The surface that the binder covered on this target, a class I SAM-dependent methyltransferase from Actinomycetes, was a largely hydrophobic face of β-sheet, bordered by a helix on one side and by an exposed strand edge and a polar loop on the other. The binder was a 94-residue miniprotein. All structures here were computed, and each outcome reflects a prediction about the interface, with no affinity ever measured.

Target sequence: MIVDTCDHSRRFLDLGCGNGSVAKRVLEAWPQAQVLATDSDADAVVSARATLADFGDRAEVTWDDAGAQLEPGFDVIALNPPFHEGTSVDATLVQHLLDGAARLLADGGELFVVHNSHLRYRDEVQQRFARVEEVARNKRYSVLKARG

Starting binder sequence: MKKEKERELRKEIIRAFKEEAKEEFPDGTYTLIMSQKGDTITFTITISDSSGSEIEIEVAFNSNPENQLFAVLLLLPEELRSGRRRMRRRRRRR

Folding the sequences together gives this model.
């Protein structure tokens, strides 16, 4: 693994993990990372377990509602809220996932959220996190980094 | 140390583009270009399918290298998914 530099192990949460591809990429990029992938969709959990099968004790997958059963203390949380082109995303679901992230993030931890470039997600993140910055963008999507 | 960390992160970003492009467009070919101007790094991937339909995806970063990798890991699947829908619309018109 090439990204194993001078950092210690980190606890990562892939919140709303889907098929586990984000978690897999994190495990590949940071050899000392420990990743928990969680989703409320049982089909997603089955798929994520298959995706992450070869990472042993560095990967765990849970079927959970916005991480409700998880203990806080994640150094990094990755969040990709569900949304579909041409339909509204349930604002309650977005708020629910962000509330979960806020609870689960360790002091000094960082949340990364991908979203459509419309500003509604930034407002929701700013209601829950003191420091929010955009770290990447193109014309369709944006990634925000948030800290408490 | 900074150049070494940036080189490692660049390799992981390139790997992410290649793996996601192959997964979303298994019959496609692609060109990946990385460029840097000042503090901004831009990755551009152009994907062509067997019918000749083409999409271009660009991502720009102005943050530290670790943030760039996390951002790519989150953003790229969404962009590729959107790009595949655009190529499907083009196929319908042919």
């Amino acid at each position: 693994m090439i990204v194993d530099t001078c950092d210690h192990s980190r606890r990562f949460l892939d919140l709303g993990c889907g098929n586990g591809s984000v978690a897999k990429r994190v495990l590949e990029a940071w050899p000392q990372a420990q990743v928990l992938a969680t989703d409320s969709d049982a089909d997603a959990v089955v798929s994520a377990r298959a995706t992450l099968a070869d990472f042993g004790d560095r990967a765990e997958v849970t079927w959970d509602d916005a991480g409700a059963q998880l203990e806080p203390g994640f150094d990094v949380i990755a969040l990709n809220p569900p949304f579909h082109e041409g339909t509204s995303v349930d604002a309650t679901l977005v708020q629910h996932l962000l509330d979960g992230a806020a609870r689960l993030l360790a002091d000094g931890g960082e949340l990364f959220v991908v979203h459509n470039s419309h500003l509604r997600y930034r407002d929701e993140v700013q209601q829950r996190f003191a420091r929010v910055e955009e770290v990447a963008r193109n014309k369709r999507y944006s990634v925000l980094k948030a800290r408490g | 140390m900074k150049k070494e960390k940036e080189r490692e992160l660049r390799k992981e970003i390139i790997r992410a583009f290649k793996e996601e492009a192959k997964e979303e467009f298994p019959d496609g070919t692609y060109t990946l270009i990385m460029s840097q101007k000042g503090d901004t790094i831009t990755f551009t991937i152009t994907i062509s399918d067997s019918s000749g339909s083409e999409i271009e995806i660009e991502v720009a970063f102005n943050s530290n290298p670790e943030n760039q990798l996390f951002a790519v890991l989150l953003l790229l699947p969404e962009e590729l998914r959107s790009g595949r829908r655009r190529m499907r619309r083009r196929r319908r018109r042919r």

The binder's second helix lay across the sheet. Its Phe70 and Leu74 filled a patch formed by the target's Phe12, Val22, Trp30, Val76, Ala78, Phe112 and Val114, while its Glu78 and Glu79 reached the target's Asn80 and the loop from Asn138 to Arg140. The binder's third strand paired with the target's strand edge at Arg137, and its first helix approached the target's N-terminus and Arg25. Every mutant was made from the current lead, initially this starting design, and compared with it. Mutations always refer to binder residues.

The mutant Glu8→Lys + Leu75→Ile + Ser82→Asp was predicted to be neutral. In the second helix, Ile75 rested on the target's Tyr141 and Val143 just as leucine had, and Asp82 gained a hydrogen bond to Tyr141. Lys8, in the first helix, made no lasting contact. Small losses elsewhere may have offset the new bond, and the starting design remained the lead.

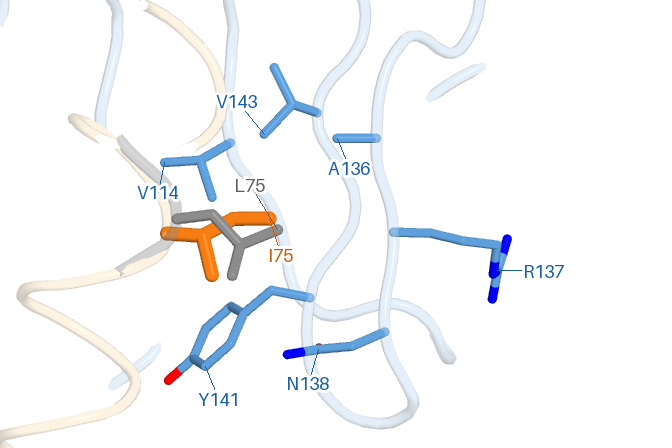
Leu75→Ile beside the target's Tyr141 and Val143, with the old side chain gray, the new one orange and target residues blue. Here and below, any dashes link polar atoms that lie close in one sampled model; some don't hold up in repeat predictions, and the text doesn't count them.

Val59→Leu + Glu78→Gln gave a predicted gain and became the current lead. On the third strand, the longer Leu59 settled against the target's Asn138, which valine had only grazed. Gln78 kept glutamate's hydrogen bond to the target's Asn80 and its contact with Tyr141. A neutral amide may be cheaper to bury there than a charge, but either mutation could have supplied the gain.

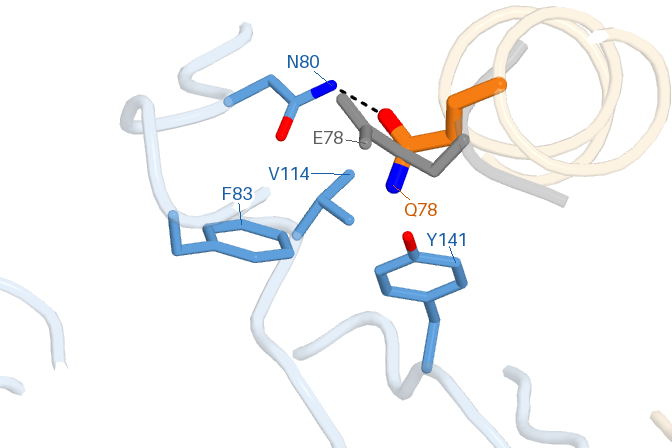
Glu78→Gln near the target's Asn80 and Tyr141.

With Glu20→Ser + Leu59→Thr + Glu79→Asp, predicted affinity was higher, and all three were carried forward in a new lead. Ser20 hydrogen-bonded to the target's Arg25, while the binder's Glu23 took over the salt bridge. Thr59 stayed against the target's Asn138 and added a hydrogen bond that leucine could not offer. Asp79 preserved glutamate's links to the target's Asn138, Arg140 and Tyr141. The binder's Asn62 also gained a backbone hydrogen bond with the target's Val135, extending the strand pairing. Credit could not be divided among the mutations.

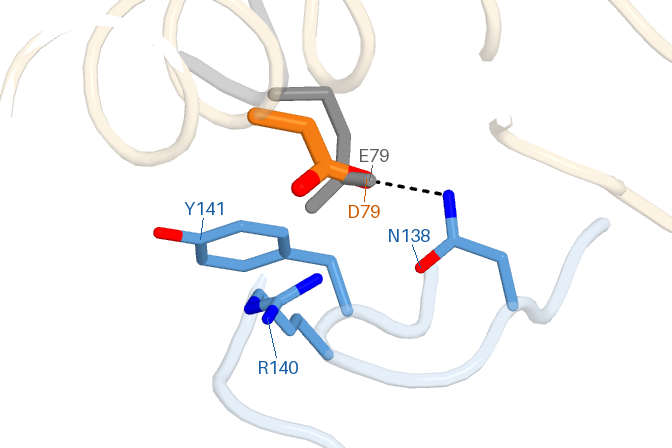
Glu79→Asp beside the target's Asn138, Arg140 and Tyr141.

Ile13→Ala + Glu23→Asp + Arg81→Gln was far less likely to bind, by the model, which found no reliable placement for it. Of the original residues, only Glu23 had held a steady contact, its salt bridge to the target's Arg25. Aspartate may have been too short, or trimming Ile13 may have loosened the binder's own fold.

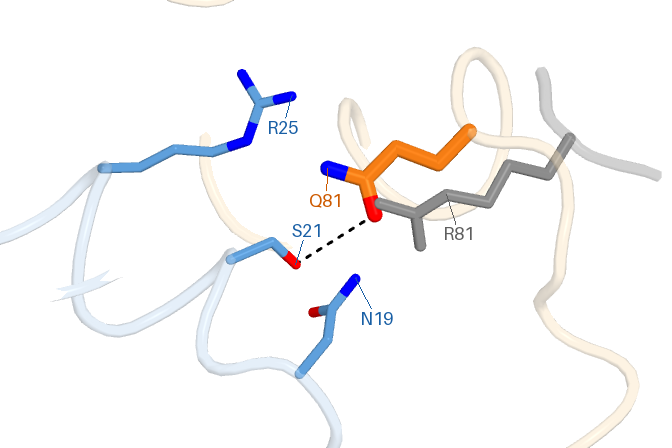
Arg81→Gln, shown with the target's Asn19, Ser21 and Arg25.

Ala16→Leu + Arg81→Gln brought a predicted loss. Leu16, in the first helix, pressed against the target's Arg25, which alanine had hardly reached, and position 81 stayed clear of the target. Farther away, the binder's Asn67 lost contact with the target's Phe112. The bulkier leucine might have nudged the binder out of position, but the contacts gave no clear explanation.

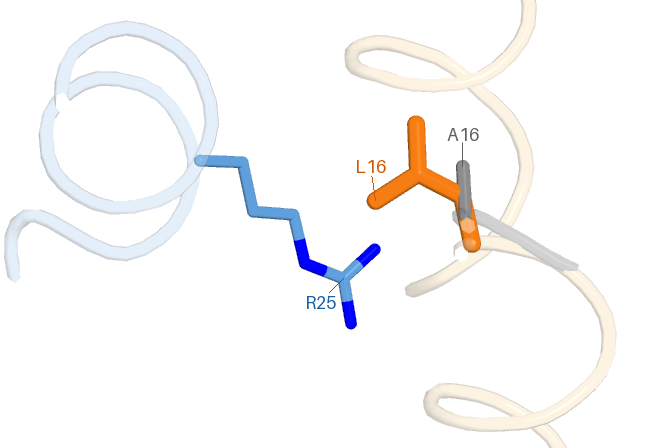
Ala16→Leu next to the target's Arg25.

Predicted affinity was lower for Leu69→Ile + Leu75→Ile + Gly83→Gln, all in the second helix. Ile69 still touched the target's Trp30. Ile75 kept the target's Tyr141 and Val143 but lost the lead's contact with Asn138, and Gln83 newly leaned on Arg140. Isoleucine branches close to the backbone and suits helices less well than leucine, which could have mattered at either site.

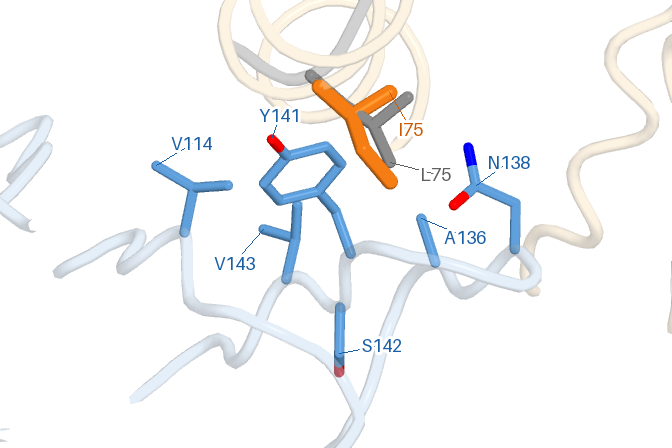
Leu75→Ile among the target's Asn138, Tyr141 and Val143.

Leu75→Ile + Gly83→Gln left predicted affinity essentially unchanged, and the lead was kept. Ile75 again gave up the target's Asn138 while holding Tyr141 and Val143, and Gln83 only brushed Arg140. Since this mutant differed from the previous one solely by keeping Leu69, the comparison traced that loss to Leu69→Ile. Leucine's shape probably fitted better beside the target's Trp30.

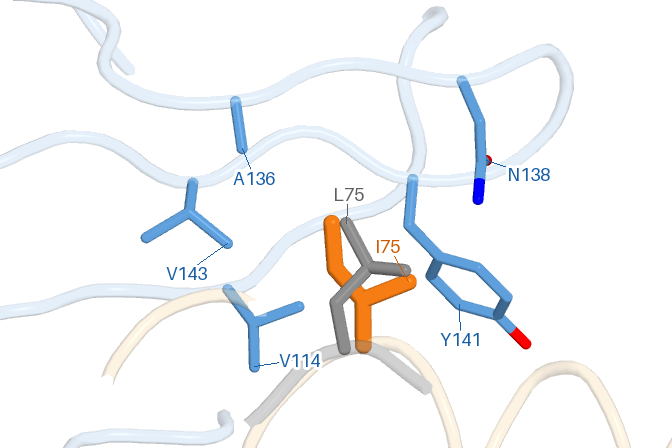
Leu75→Ile with the target's Val114, Tyr141 and Val143.

Leu75→Ile + Pro77→Ile was predicted to be strongly deleterious. Ile75 now also touched the target's Ala136 and Arg137. Ile77 reached the target's Ser21, Val22 and Arg25, where proline had only skimmed Arg25. Because Ile75 had appeared in neutral mutants, suspicion fell on position 77. Proline may have bent the second helix in a way that suited this surface, and extra contacts did not guarantee a better fit.

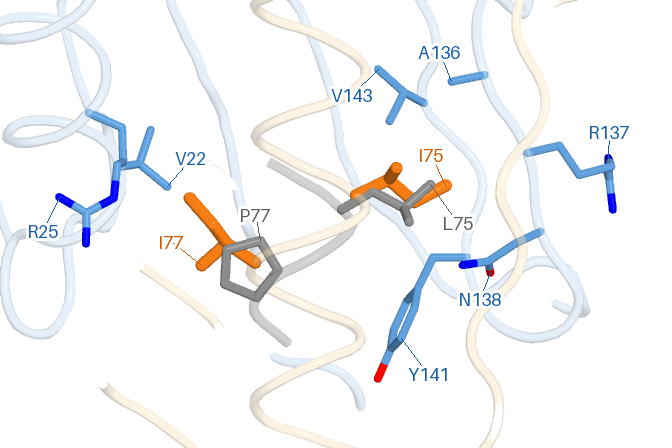
Leu75→Ile and Pro77→Ile with the target's Val22, Arg25, Tyr141 and Val143.

For Leu9→Met + Glu12→Ser + Glu58→Thr, the predicted loss was large, and no dependable complex emerged. In the lead, Leu9 and Glu12 had rested on the target's Ile2, and Glu12 had hydrogen-bonded to the backbone of its Met1. Serine was probably too short to do the same. Glu58, on the third strand, had scarcely met the target, though its role could not be excluded.

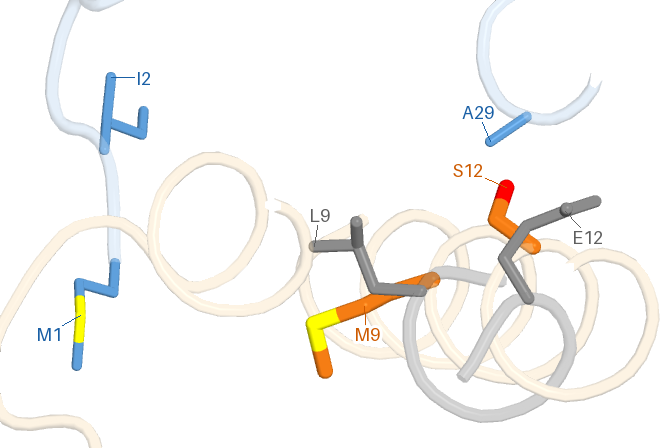
Glu12→Ser and Leu9→Met near the target's Met1, Ile2 and Ala29.

Ala60→Arg + Phe70→Met + Arg86→Tyr had a much lower predicted affinity. Arg60 kept the backbone bond to the target's Arg137 but placed a positive charge beside that arginine. Met70 retained the target's Trp30 and Phe112 and added Val26, yet lost Phe12 and Val76, suggesting that a flexible chain filled the pocket less well than a ring. Tyr86 no longer touched the target's Arg140. Repulsion and poorer filling were both plausible causes.

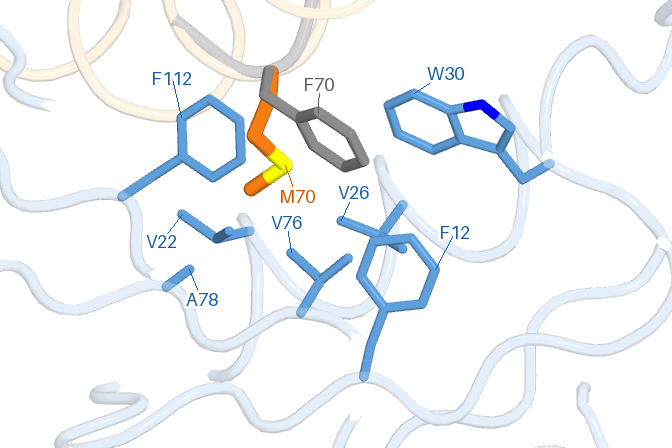
Phe70→Met amid the target's Phe12, Trp30, Val76 and Phe112.

The model judged Ser20→Leu + Asp79→Ile much less likely to bind. Leu20 lay against the target's Arg25 without serine's hydrogen bond. Ile79 kept contact with the target's Tyr141 but lost both the hydrogen bond to Asn138 and the salt bridge to Arg140. Each mutation put hydrocarbon where a polar partner had been, which likely suited these charged margins poorly.

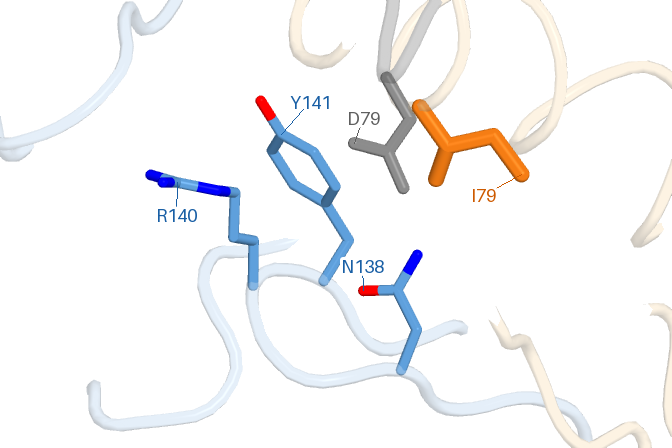
Asp79→Ile beside the target's Asn138, Arg140 and Tyr141.

Glu12→Trp + Ser20→Trp + Ala71→Ile produced a large predicted loss, with no trustworthy binding position. The tryptophans replaced residues that had hydrogen-bonded to the target's Met1 and Arg25, and Ala71 had sat directly on its Val143. All three side chains grew, so crowding was a reasonable guess.

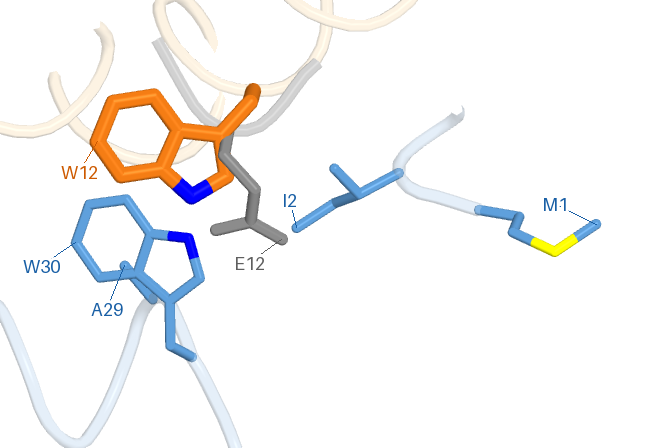
Glu12→Trp near the target's Met1, Ile2 and Trp30.

Leu9→Asn + Ile57→Glu + Arg86→Lys was predicted to be highly deleterious, and the model could not dock it with confidence. Asn9 removed a hydrophobic partner for the target's Ile2, while Lys86 retained the positive charge near its Arg140. Ile57 had only grazed the target's Asn138, so a charge at that strand position may have disturbed the binder's own core.

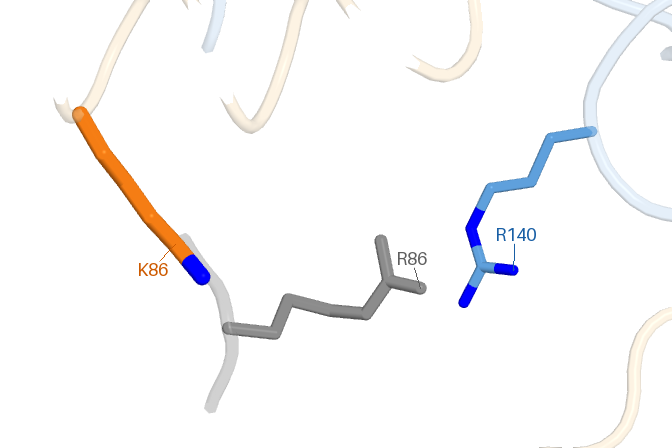
Arg86→Lys near the target's Arg140, with the mutant overlaid on the lead's pose.

Phe70→Tyr + Gln78→Asp was less likely to bind, by the model. Tyr70 touched the same target residues as phenylalanine, and Asp78 still met the target's Asn80 and Tyr141, so the contacts did not explain the result. Burying a hydroxyl in the hydrophobic pocket, or restoring a charge at position 78, may have carried a cost.

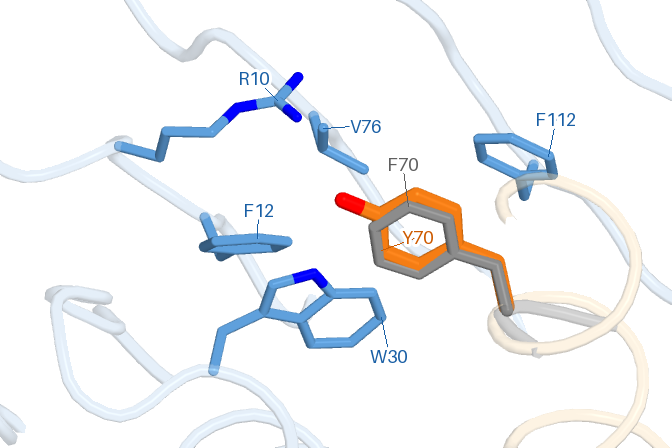
Phe70→Tyr with the target's Phe12, Trp30, Val76 and Phe112.

Phe61→Met + Phe70→Tyr + Asp79→His lowered predicted affinity. Met61 stayed on the target's Ala136, and this time Tyr70 added a hydrogen bond to the target's Arg10. His79 kept the bond to the target's Asn138 but only rested against Arg140, without a salt bridge. That missing charge pair was one likely cause, although the binder's first helix also let go of the target's N-terminus.

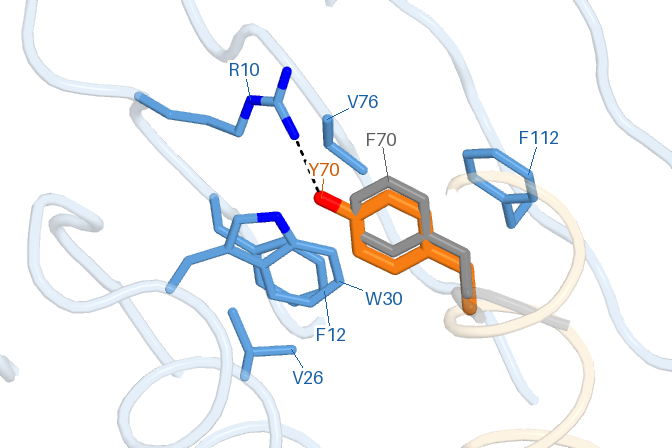
Phe70→Tyr near the target's Arg10, Phe12 and Trp30.

Predicted affinity fell sharply with Glu12→Phe + Ser63→Phe, and the binder had no credible pose. Phenylalanine could not reproduce Glu12's hydrogen bond to the target's Met1. Ser63 had sat in a loop against the target's Val135, where a large ring may have obstructed the adjoining strand pairing.

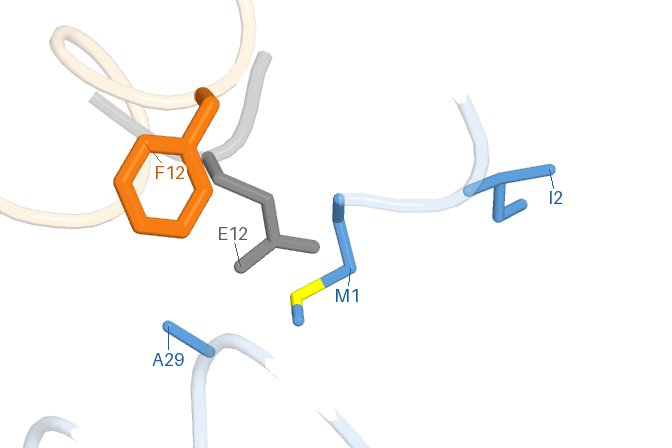
Glu12→Phe near the target's Met1, Ile2 and Ala29.

Asn62→Tyr + Ala71→Gly + Gln78→Thr came with a large predicted loss. Tyr62 preserved the backbone bond to the target's Val135 and added contact with Glu134. Gly71 nearly lost touch with the target's Val143, and Thr78 kept Tyr141 but no longer bonded to Asn80. Glycine also tends to destabilize helices, so the second helix may have lost both grip and rigidity.

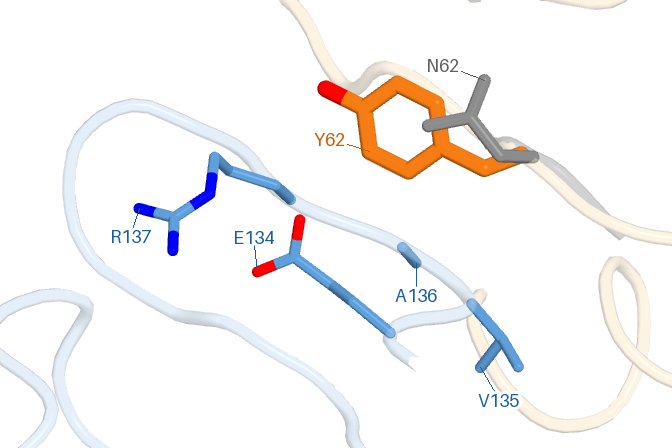
Asn62→Tyr along the target's Glu134 to Arg137.

Glu12→Asn + Leu73→Phe was predicted to be deleterious. Asn12 lost the target's Met1 and Ile2 and merely brushed Ala29, and the binder's Leu9 also left Ile2. Phe73 added the target's Val26 and Ala29 to leucine's contacts with Arg25 and Trp30. Either the ring crowded the target's helix, or its wider contact perhaps failed to repay the lost hold on the N-terminus.

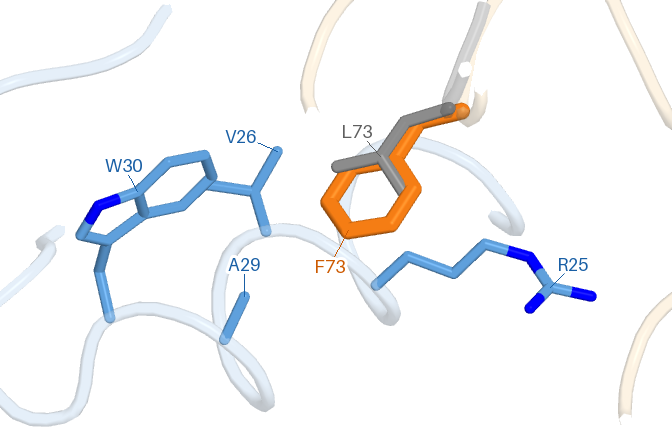
Leu73→Phe against the target's Arg25, Val26, Ala29 and Trp30.

The best design overall was therefore the third mutant, which differed from the start by Glu20→Ser + Val59→Thr + Glu78→Gln + Glu79→Asp. Its interface was confidently modelled, and it was predicted to be far more likely to bind than the starting design.

Final binder sequence: MKKEKERELRKEIIRAFKESAKEEFPDGTYTLIMSQKGDTITFTITISDSSGSEIEIETAFNSNPENQLFAVLLLLPQDLRSGRRRMRRRRRRR

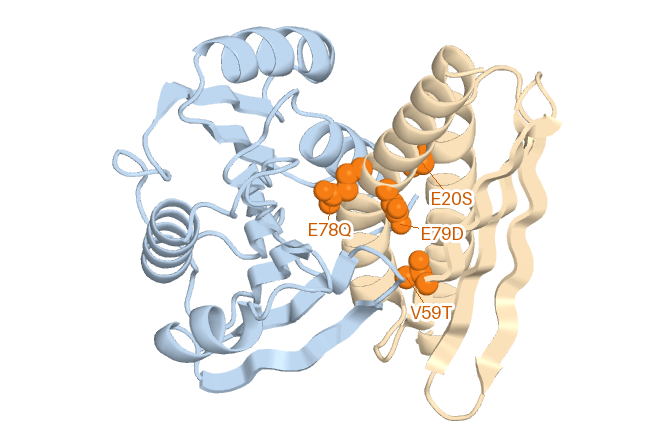
The final complex, with the target pale blue, the binder pale orange and side chains that differ from the start as orange spheres.

For this target, the predictions favored a hydrophobic center on the binder's second helix: Phe70 and Leu74 on the sheet, Leu69 and Leu73 against the target's Trp30, a small Ala71 over its Val143, and Pro77 left in place. Binder position 75 appeared to accept leucine or isoleucine. Alongside, binder residues 60 and 62 paired through their backbones with the target's Arg137 and Val135.

At the rim, the predictions favored polar partners: Thr59 for the target's Asn138, Gln78 for its Asn80, an acid at position 79 for its Arg140, Ser20 and Glu23 for its Arg25, and Glu12, supported by Leu9, for its N-terminus. They argued against hydrophobic replacements at these hydrogen-bonding sites, added bulk at snug positions, a positive charge beside the target's Arg137, and methionine or tyrosine at binder position 70. Because mutations were always tested in combination, most of these preferences remained inferences about individual positions.